The target surface covered by this nanobody runs from the end of a helix, through a short loop, to a neighbouring strand, and it offers both aromatic side chains and exposed backbone. The target is a DUF5629 domain-containing protein. All structures and effects described here come from a computer model, not from measurement, and real binding may differ.

Target sequence: MNFMTTIPTTLLAALEATTMLEIDGLHAWDFSLGEELNVECMDGRERKVWRFTTAQIDAATFDESLQSWVINDGNADHRIICCLDAFTPSDEDDSAQD

Starting nanobody: QVQLVESGGGSVQAGGSLRLSCAASGSISSINAMAWFRQAPGKGREGVAVIGSSTFYADAVKGRFTISQDNAKNTLYLQMNSLKPEDTAMYYCAARVRTYYGSSRRYFRNTNYWGQGTQVTVSS

Both chains are numbered sequentially, without an antibody numbering scheme. At the start, the binder's CDR1, CDR2 and framework gather around target T19, M20 and W29, while CDR3 reaches along target F31, S32 and L33. Each candidate is built from and compared with the parent sequence, the best design so far.

## Candidate 1: two hydroxyls

Q: Binder F56 in CDR2 rests on target M20 and C83. F108 in CDR3 lies against target F31, S32 and L33, pairing backbones with L33. What does F56Y+F108Y do?

A: Predicted binding is stronger, and this becomes the parent sequence. Y56 packs against and hydrogen-bonds to target H27. Y108 keeps the old contacts and adds a hydrogen bond to the target's L15 backbone. Binder S53 and S54 lose hydrogen bonds, but the new hydroxyls probably compensate; their separate contributions are unknown.

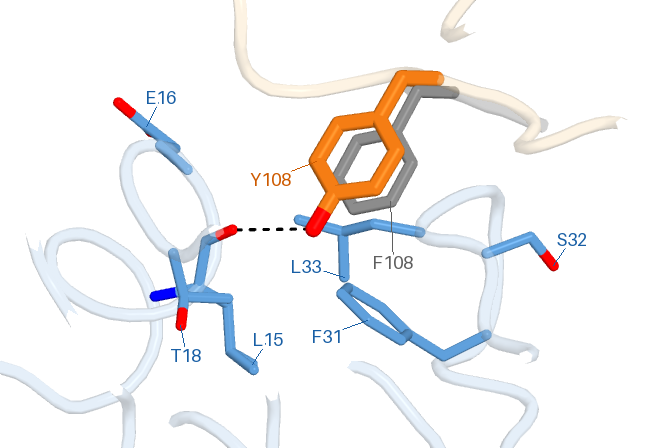
F108Y near target L15, F31 and L33, with the old side chain gray, the new one orange and target residues blue. Only one of the repeated predictions is pictured each time, with dashes for its possible hydrogen bonds; some don't hold up in repeat predictions, and the text doesn't count them.

## Candidate 2: arginine in CDR2

Q: Binder S53 now only grazes target T19 and D85. How does S53R fare?

A: Predicted affinity decreases. R53 brushes target E16, A17 and T19 without forming a salt bridge, so it may add bulk and charge for little return.

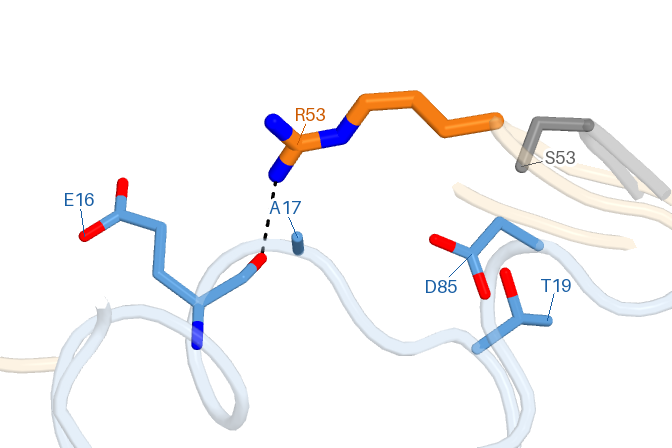
S53R beside target E16, A17, T19 and D85.

## Candidate 3: serine and leucine

Q: Binder A94 in CDR3 lightly touches target W29, while Y108 links target L15 to the F31–L33 stretch. What about A94S+Y108L?

A: Predicted binding is much weaker, and the model finds no reliable way to place the binder. Leucine lacks tyrosine's flat ring and hydroxyl, a plausible cause, though A94S may contribute.

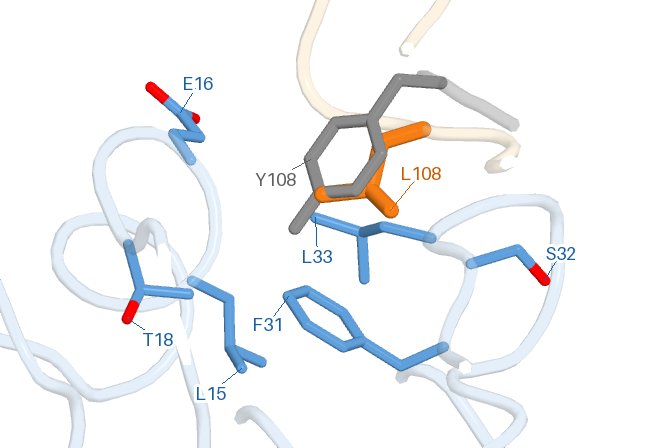
Y108L overlaid on the parent's pose, near target L15, F31 and L33.

## Candidate 4: a shorter polar group

Q: Binder N110 in CDR3 hydrogen-bonds to the backbone of target F31. What happens with N110S?

A: The result is weaker predicted binding. S110 keeps that bond and adds one from its own backbone to target S32, so the contacts do not explain the decline.

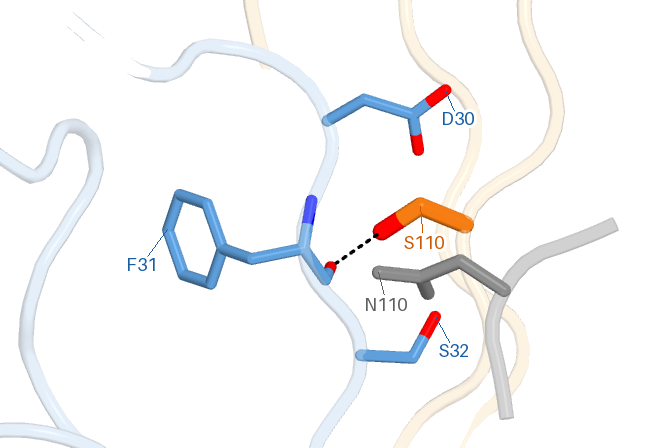
N110S next to target D30, F31 and S32.

## Candidate 5: serine at 98

Q: Binder R98 in CDR3 hydrogen-bonds to the backbone of target T18. What is the effect of R98S?

A: Predicted affinity decreases sharply. S98 has no lasting contact, the binder shifts, and its Y108 loses the bond to target L15. New contacts, including a salt bridge from binder K62 to target D85, do not make up for this. Serine is probably too short to hold this loop.

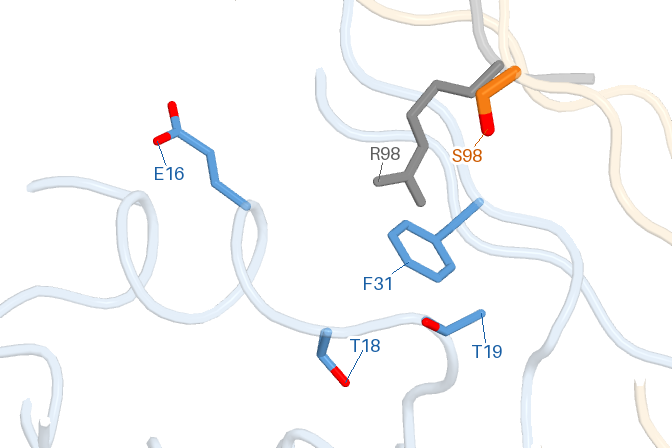
S98 and the arginine it replaces in R98S, near target T18, T19 and F31.

## Candidate 6: ring to charge

Q: Binder Y107 in CDR3 leans on target G34. Where does Y107R lead?

A: Predicted binding is essentially unchanged, and the parent sequence stays. R107 forms a salt bridge with target E16, packs against L33 and G34, and bonds to the G34 backbone, while binder R96 loses contact with target F31. An exposed salt bridge may gain little, since water already satisfies both charges.

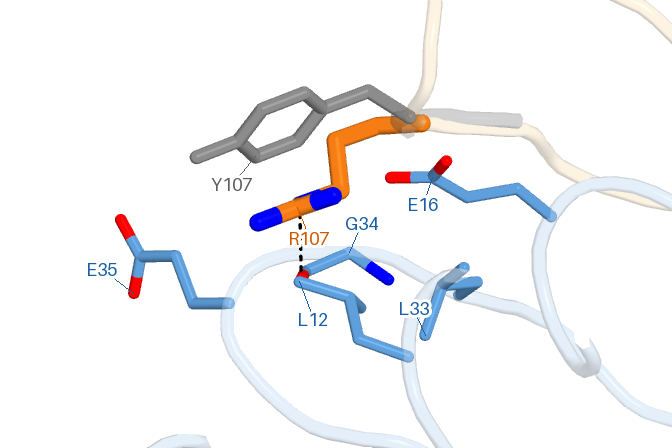
Y107R among target E16, L33, G34 and E35.

## Candidate 7: glutamine and threonine

Q: Binder Y56 packs against and bonds to target H27, and N110 bonds to the target's F31 backbone. What follows from Y56Q+N110T?

A: There is a large decrease in predicted affinity. The binder moves, Q56 settles on target C83, and T110 scarcely reaches F31. Both positions lose their hydrogen bonds, so either change could be responsible.

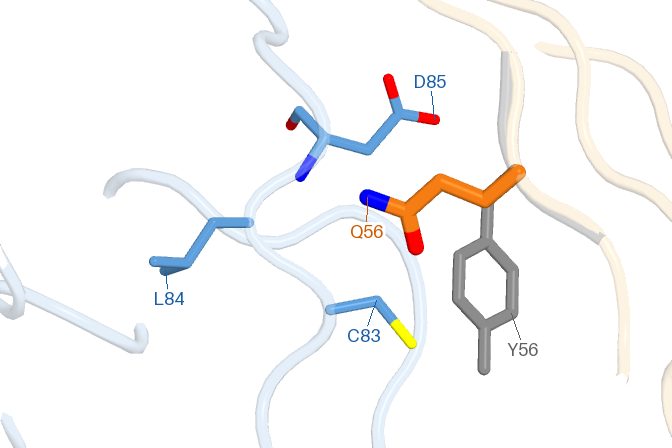
Y56Q near target C83, L84 and D85, with the old binder overlaid on the new pose.

## Candidate 8: glutamine at 98

Q: Glutamine is longer than serine and can also donate hydrogen bonds. With binder R98 bonded to the target's T18 backbone, how does R98Q do?

A: Predicted binding is far weaker. Q98 makes no stable contact, and binder Y108 again loses its bond to target L15. This suggests that arginine's reach and charged tip help position the surrounding loop.

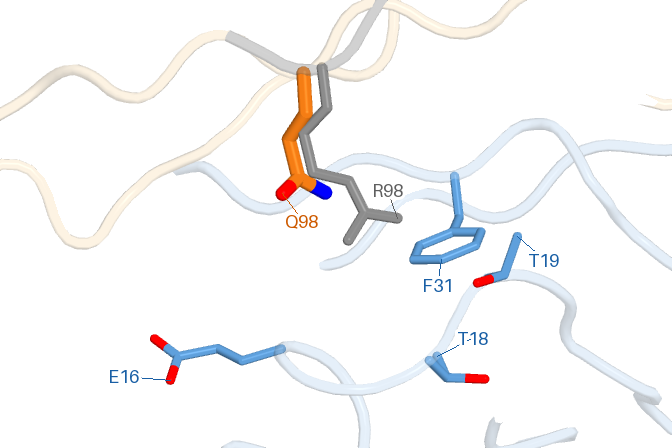
R98Q beside target E16, T18, T19 and F31.

## Candidate 9: one base for another

Q: Binder R96 in CDR3 bonds to the backbone of target T19 and lies against W29 and F31. What does R96K bring?

A: Predicted affinity increases, making this the parent sequence. K96 packs against target T19 and W29 and bonds to the W29 backbone. The binder shifts, bringing its A33, F37 and G47 to target T19, M20 and H27, respectively, although Y56 stops packing on H27. Lysine's smaller tip may fit this spot better while still donating hydrogen bonds.

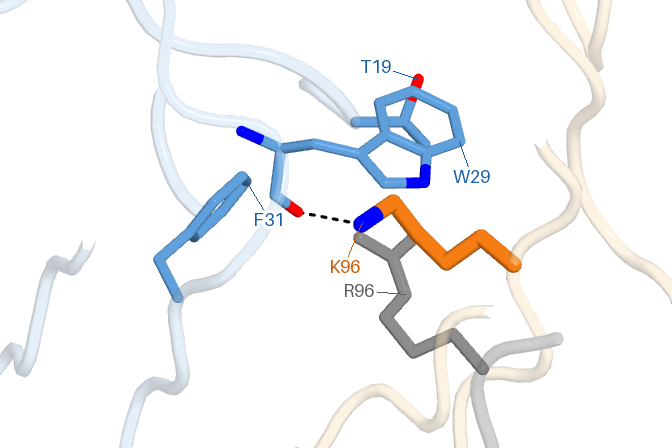
R96K with target T19, W29 and F31.

## Candidate 10: proline and two rings

Q: Binder T55 in CDR2 skims target D85, N110 bonds to the target's F31 backbone, and N112 in CDR3 bonds to and packs against target W29. What comes of T55P+N110F+N112F?

A: Predicted binding is stronger, and all three changes carry forward. F110 packs against target F31, F112 covers W29 and D30, and P55 has no persistent contact. The binder moves again, giving up the A33, F37 and G47 contacts just gained, while its I31 and M34 meet target F87 and its A33 meets W29. Covering aromatic surface probably helps, but no single change can be credited.

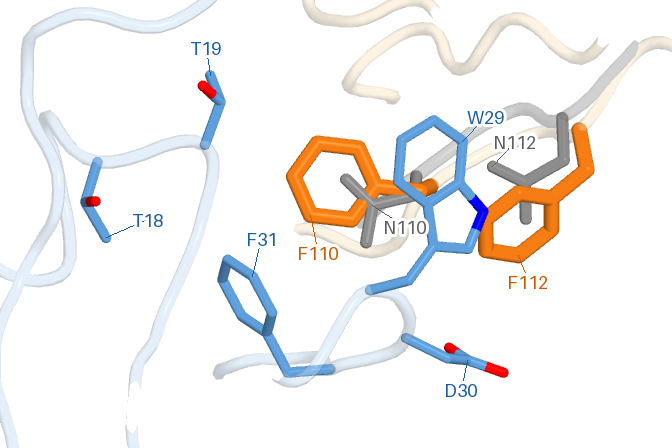
N110F+N112F near target W29, D30 and F31, with the old binder overlaid on the new pose.

## Candidate 11: across two loops

Q: Binder I31 in CDR1 touches target F87. K96 now bonds to the backbones of both target T19 and W29, and R105 in CDR3 grazes target E16. How does I31T+K96G+R105Q fare?

A: Predicted affinity decreases steeply. T31 and G96 make no steady contacts, while Q105 still only grazes E16. The binder shifts, its A33 and A35 leave target W29, and its M34 leaves F87. Lost aromatic packing and lysine bonds likely outweigh a new salt bridge between binder R109 and target D30.

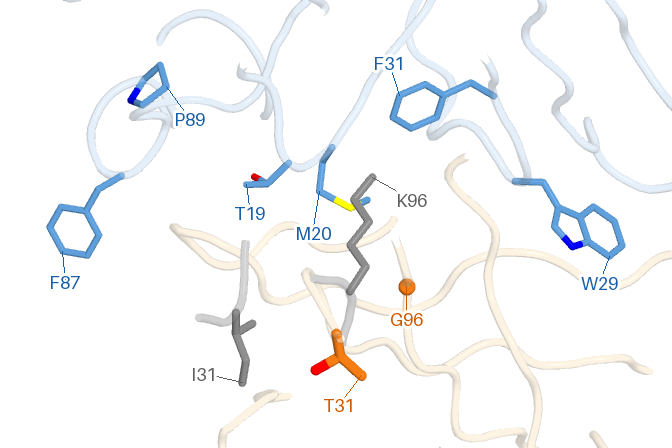
I31T+K96G with target T19, W29 and F87.

## Candidate 12: tyrosine and aspartate

Q: Binder K96 bridges target T19 and W29, and Y101 in CDR3 bonds to the target's L33 backbone. What is the outcome of K96Y+Y101D?

A: Much weaker binding is predicted, with no dependable pose. A rigid ring may not reproduce lysine's backbone bonds, and aspartate brings negative charge to an already acidic target. The two effects cannot be separated.

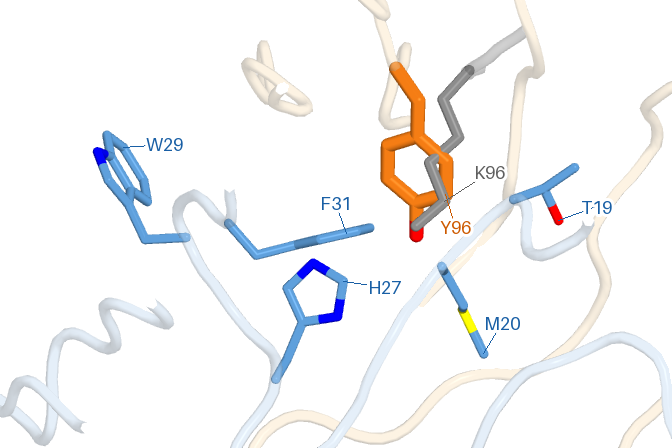
K96Y near target T19, W29 and F31.

## Candidate 13: three changes in CDR3

Q: Binder K96 bonds to target T19 and W29, Y108 bonds to L15 and L33, and F112 covers W29 and D30. What does K96L+Y108F+F112D do?

A: Predicted affinity decreases greatly, and the binder's placement becomes uncertain. The changes remove two hydrogen-bonding side-chain groups and swap a ring for an acid beside target D30; any of these could matter.

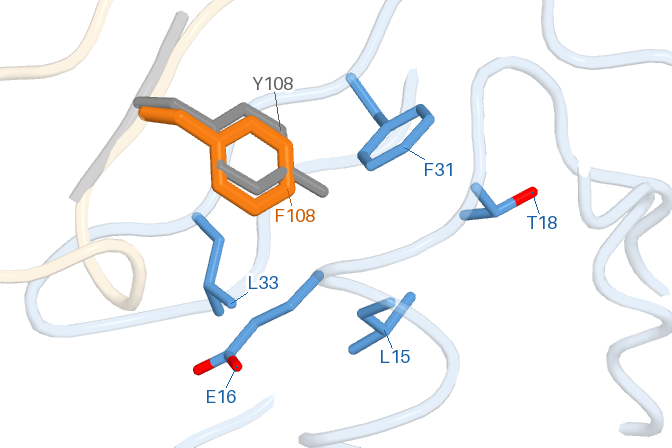
Y108F beside target L15, F31 and L33.

## Candidate 14: rearranging rings

Q: Binder Y56 rests on target H27, and K96 bridges T19 and W29. R106 in CDR3 lies along target L12, E16 and L33, bonding to T54 and the G34 backbone. What about Y56S+K96Y+R106F?

A: Predicted binding is far weaker, and no convincing complex emerges. Phenylalanine cannot supply arginine's hydrogen bonds, but K96Y also appeared in an earlier large decline, so the cause remains open.

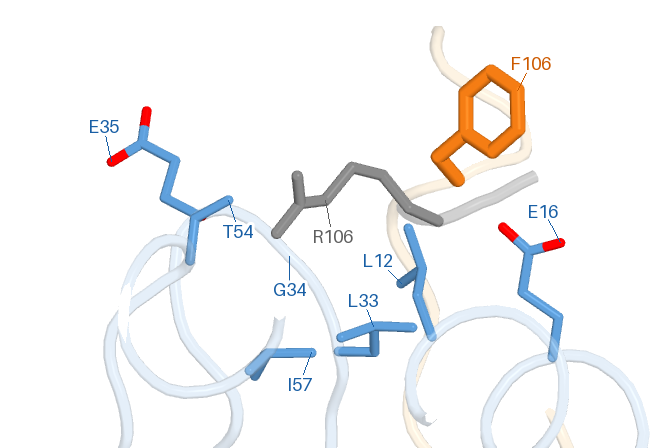
R106F among target L12, E16, L33, G34 and T54.

## Candidate 15: lysine, serine and tyrosine

Q: Binder R105 brushes target E16, R106 spans L12, E16, L33, G34 and T54, and F110 packs against F31. How does R105K+R106S+F110Y compare?

A: A large decrease in affinity is predicted. K105 and Y110 keep their predecessors' contacts, but S106 touches and bonds to target E16 alone. Binder R98 and Y101 also lose bonds to the target's A17 and L33 backbones. Shortening R106 is the likeliest cause, though it is not tested alone.

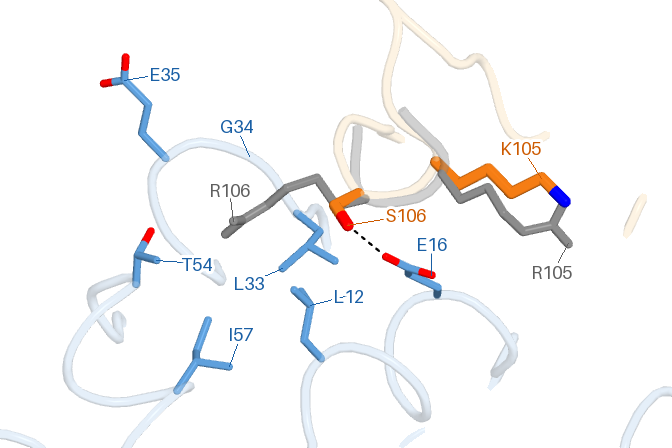
R105K+R106S near target L12, E16, G34 and T54.

## Candidate 16: tyrosine at 98

Q: In the parent sequence, binder R98 bonds to the backbones of target A17 and T18. What happens with R98Y?

A: Predicted binding is much weaker, and the model cannot settle on a pose. Together with serine and glutamine, this suggests that neither polarity nor size alone replaces arginine's long, positively charged hydrogen-bond donor.

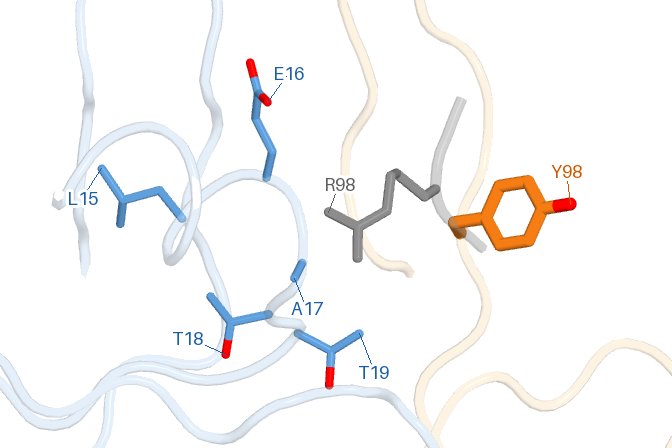
R98Y next to target E16, A17, T18 and T19.

## Candidate 17: one new residue, two reversions

Q: Binder N32 in CDR1 touches target T19, Y108 bonds to L15 and L33, and F110 packs against F31. What results from N32D+Y108F+F110N?

A: Predicted affinity decreases by a wide margin. D32 still touches target T19, F108 keeps its packing but loses the L15 bond, and N110 trades packing for a bond to the F31 backbone. The binder shifts, pulling its I31, M34 and I51 off target F87. These losses probably add up.

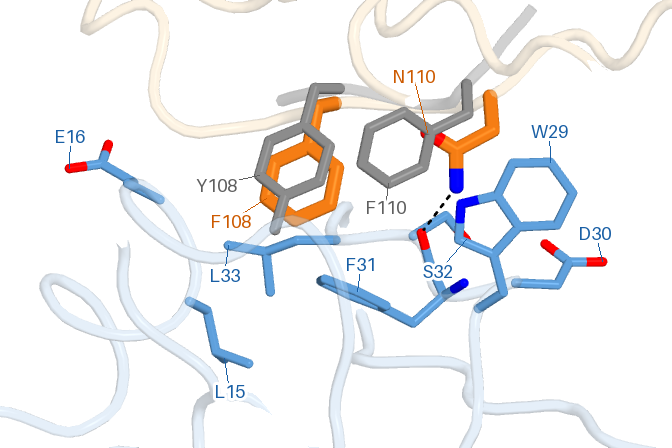
Y108F+F110N with target L15, F31, S32 and L33.

## What this target wants

The best design is candidate 10, carrying T55P+F56Y+R96K+F108Y+N110F+N112F. Its modelled interface is confident, and its predicted binding is much stronger than that of the starting nanobody.

Final sequence: QVQLVESGGGSVQAGGSLRLSCAASGSISSINAMAWFRQAPGKGREGVAVIGSSPYYADAVKGRFTISQDNAKNTLYLQMNSLKPEDTAMYYCAAKVRTYYGSSRRYYRFTFYWGQGTQVTVSS

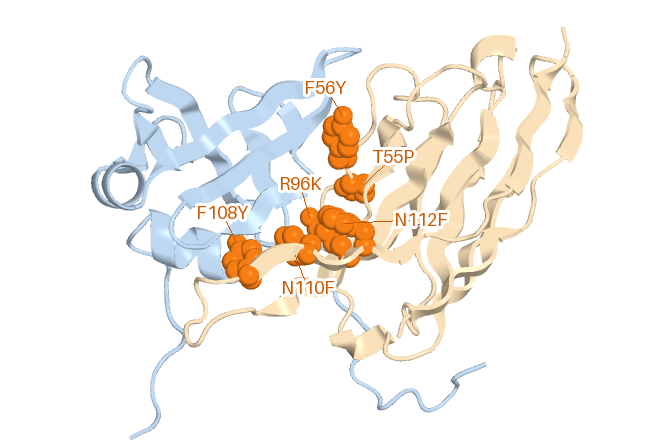
The final complex, with the target pale blue, the binder pale orange and the side chains that differ from the start as orange spheres.

The predictions favor nonpolar cover for the target's aromatic residues. Binder A33, A35, F37, V50 and F112 surround target W29, binder F110 and Y108 meet F31, and binder I31, M34 and I51 rest on F87. Binder Y56 adds a ring against target H27.

They also favor long hydrogen-bond donors that reach the target's backbone: lysine at binder position 96 for T19 and W29, arginine at 98 for A17 and T18, arginine at 106 for G34, and tyrosine at 108 for L15. The evidence is cleanest at 96, where lysine alone improves on arginine, and at 98, where every replacement tried is far worse. Support for the others comes from combined changes. Position 107 accepts tyrosine or arginine about equally.

The predictions argue against replacing binder R98, shortening R106, putting glycine, leucine or tyrosine at 96, or losing the hydroxyl of Y108. Arginine at 53 and serine at 110 are also disfavored, and every candidate that introduces aspartate fares poorly, although always alongside other changes. Extra polar contacts alone do not ensure stronger predicted binding; the favored design combines backbone hydrogen bonds with broad aromatic packing.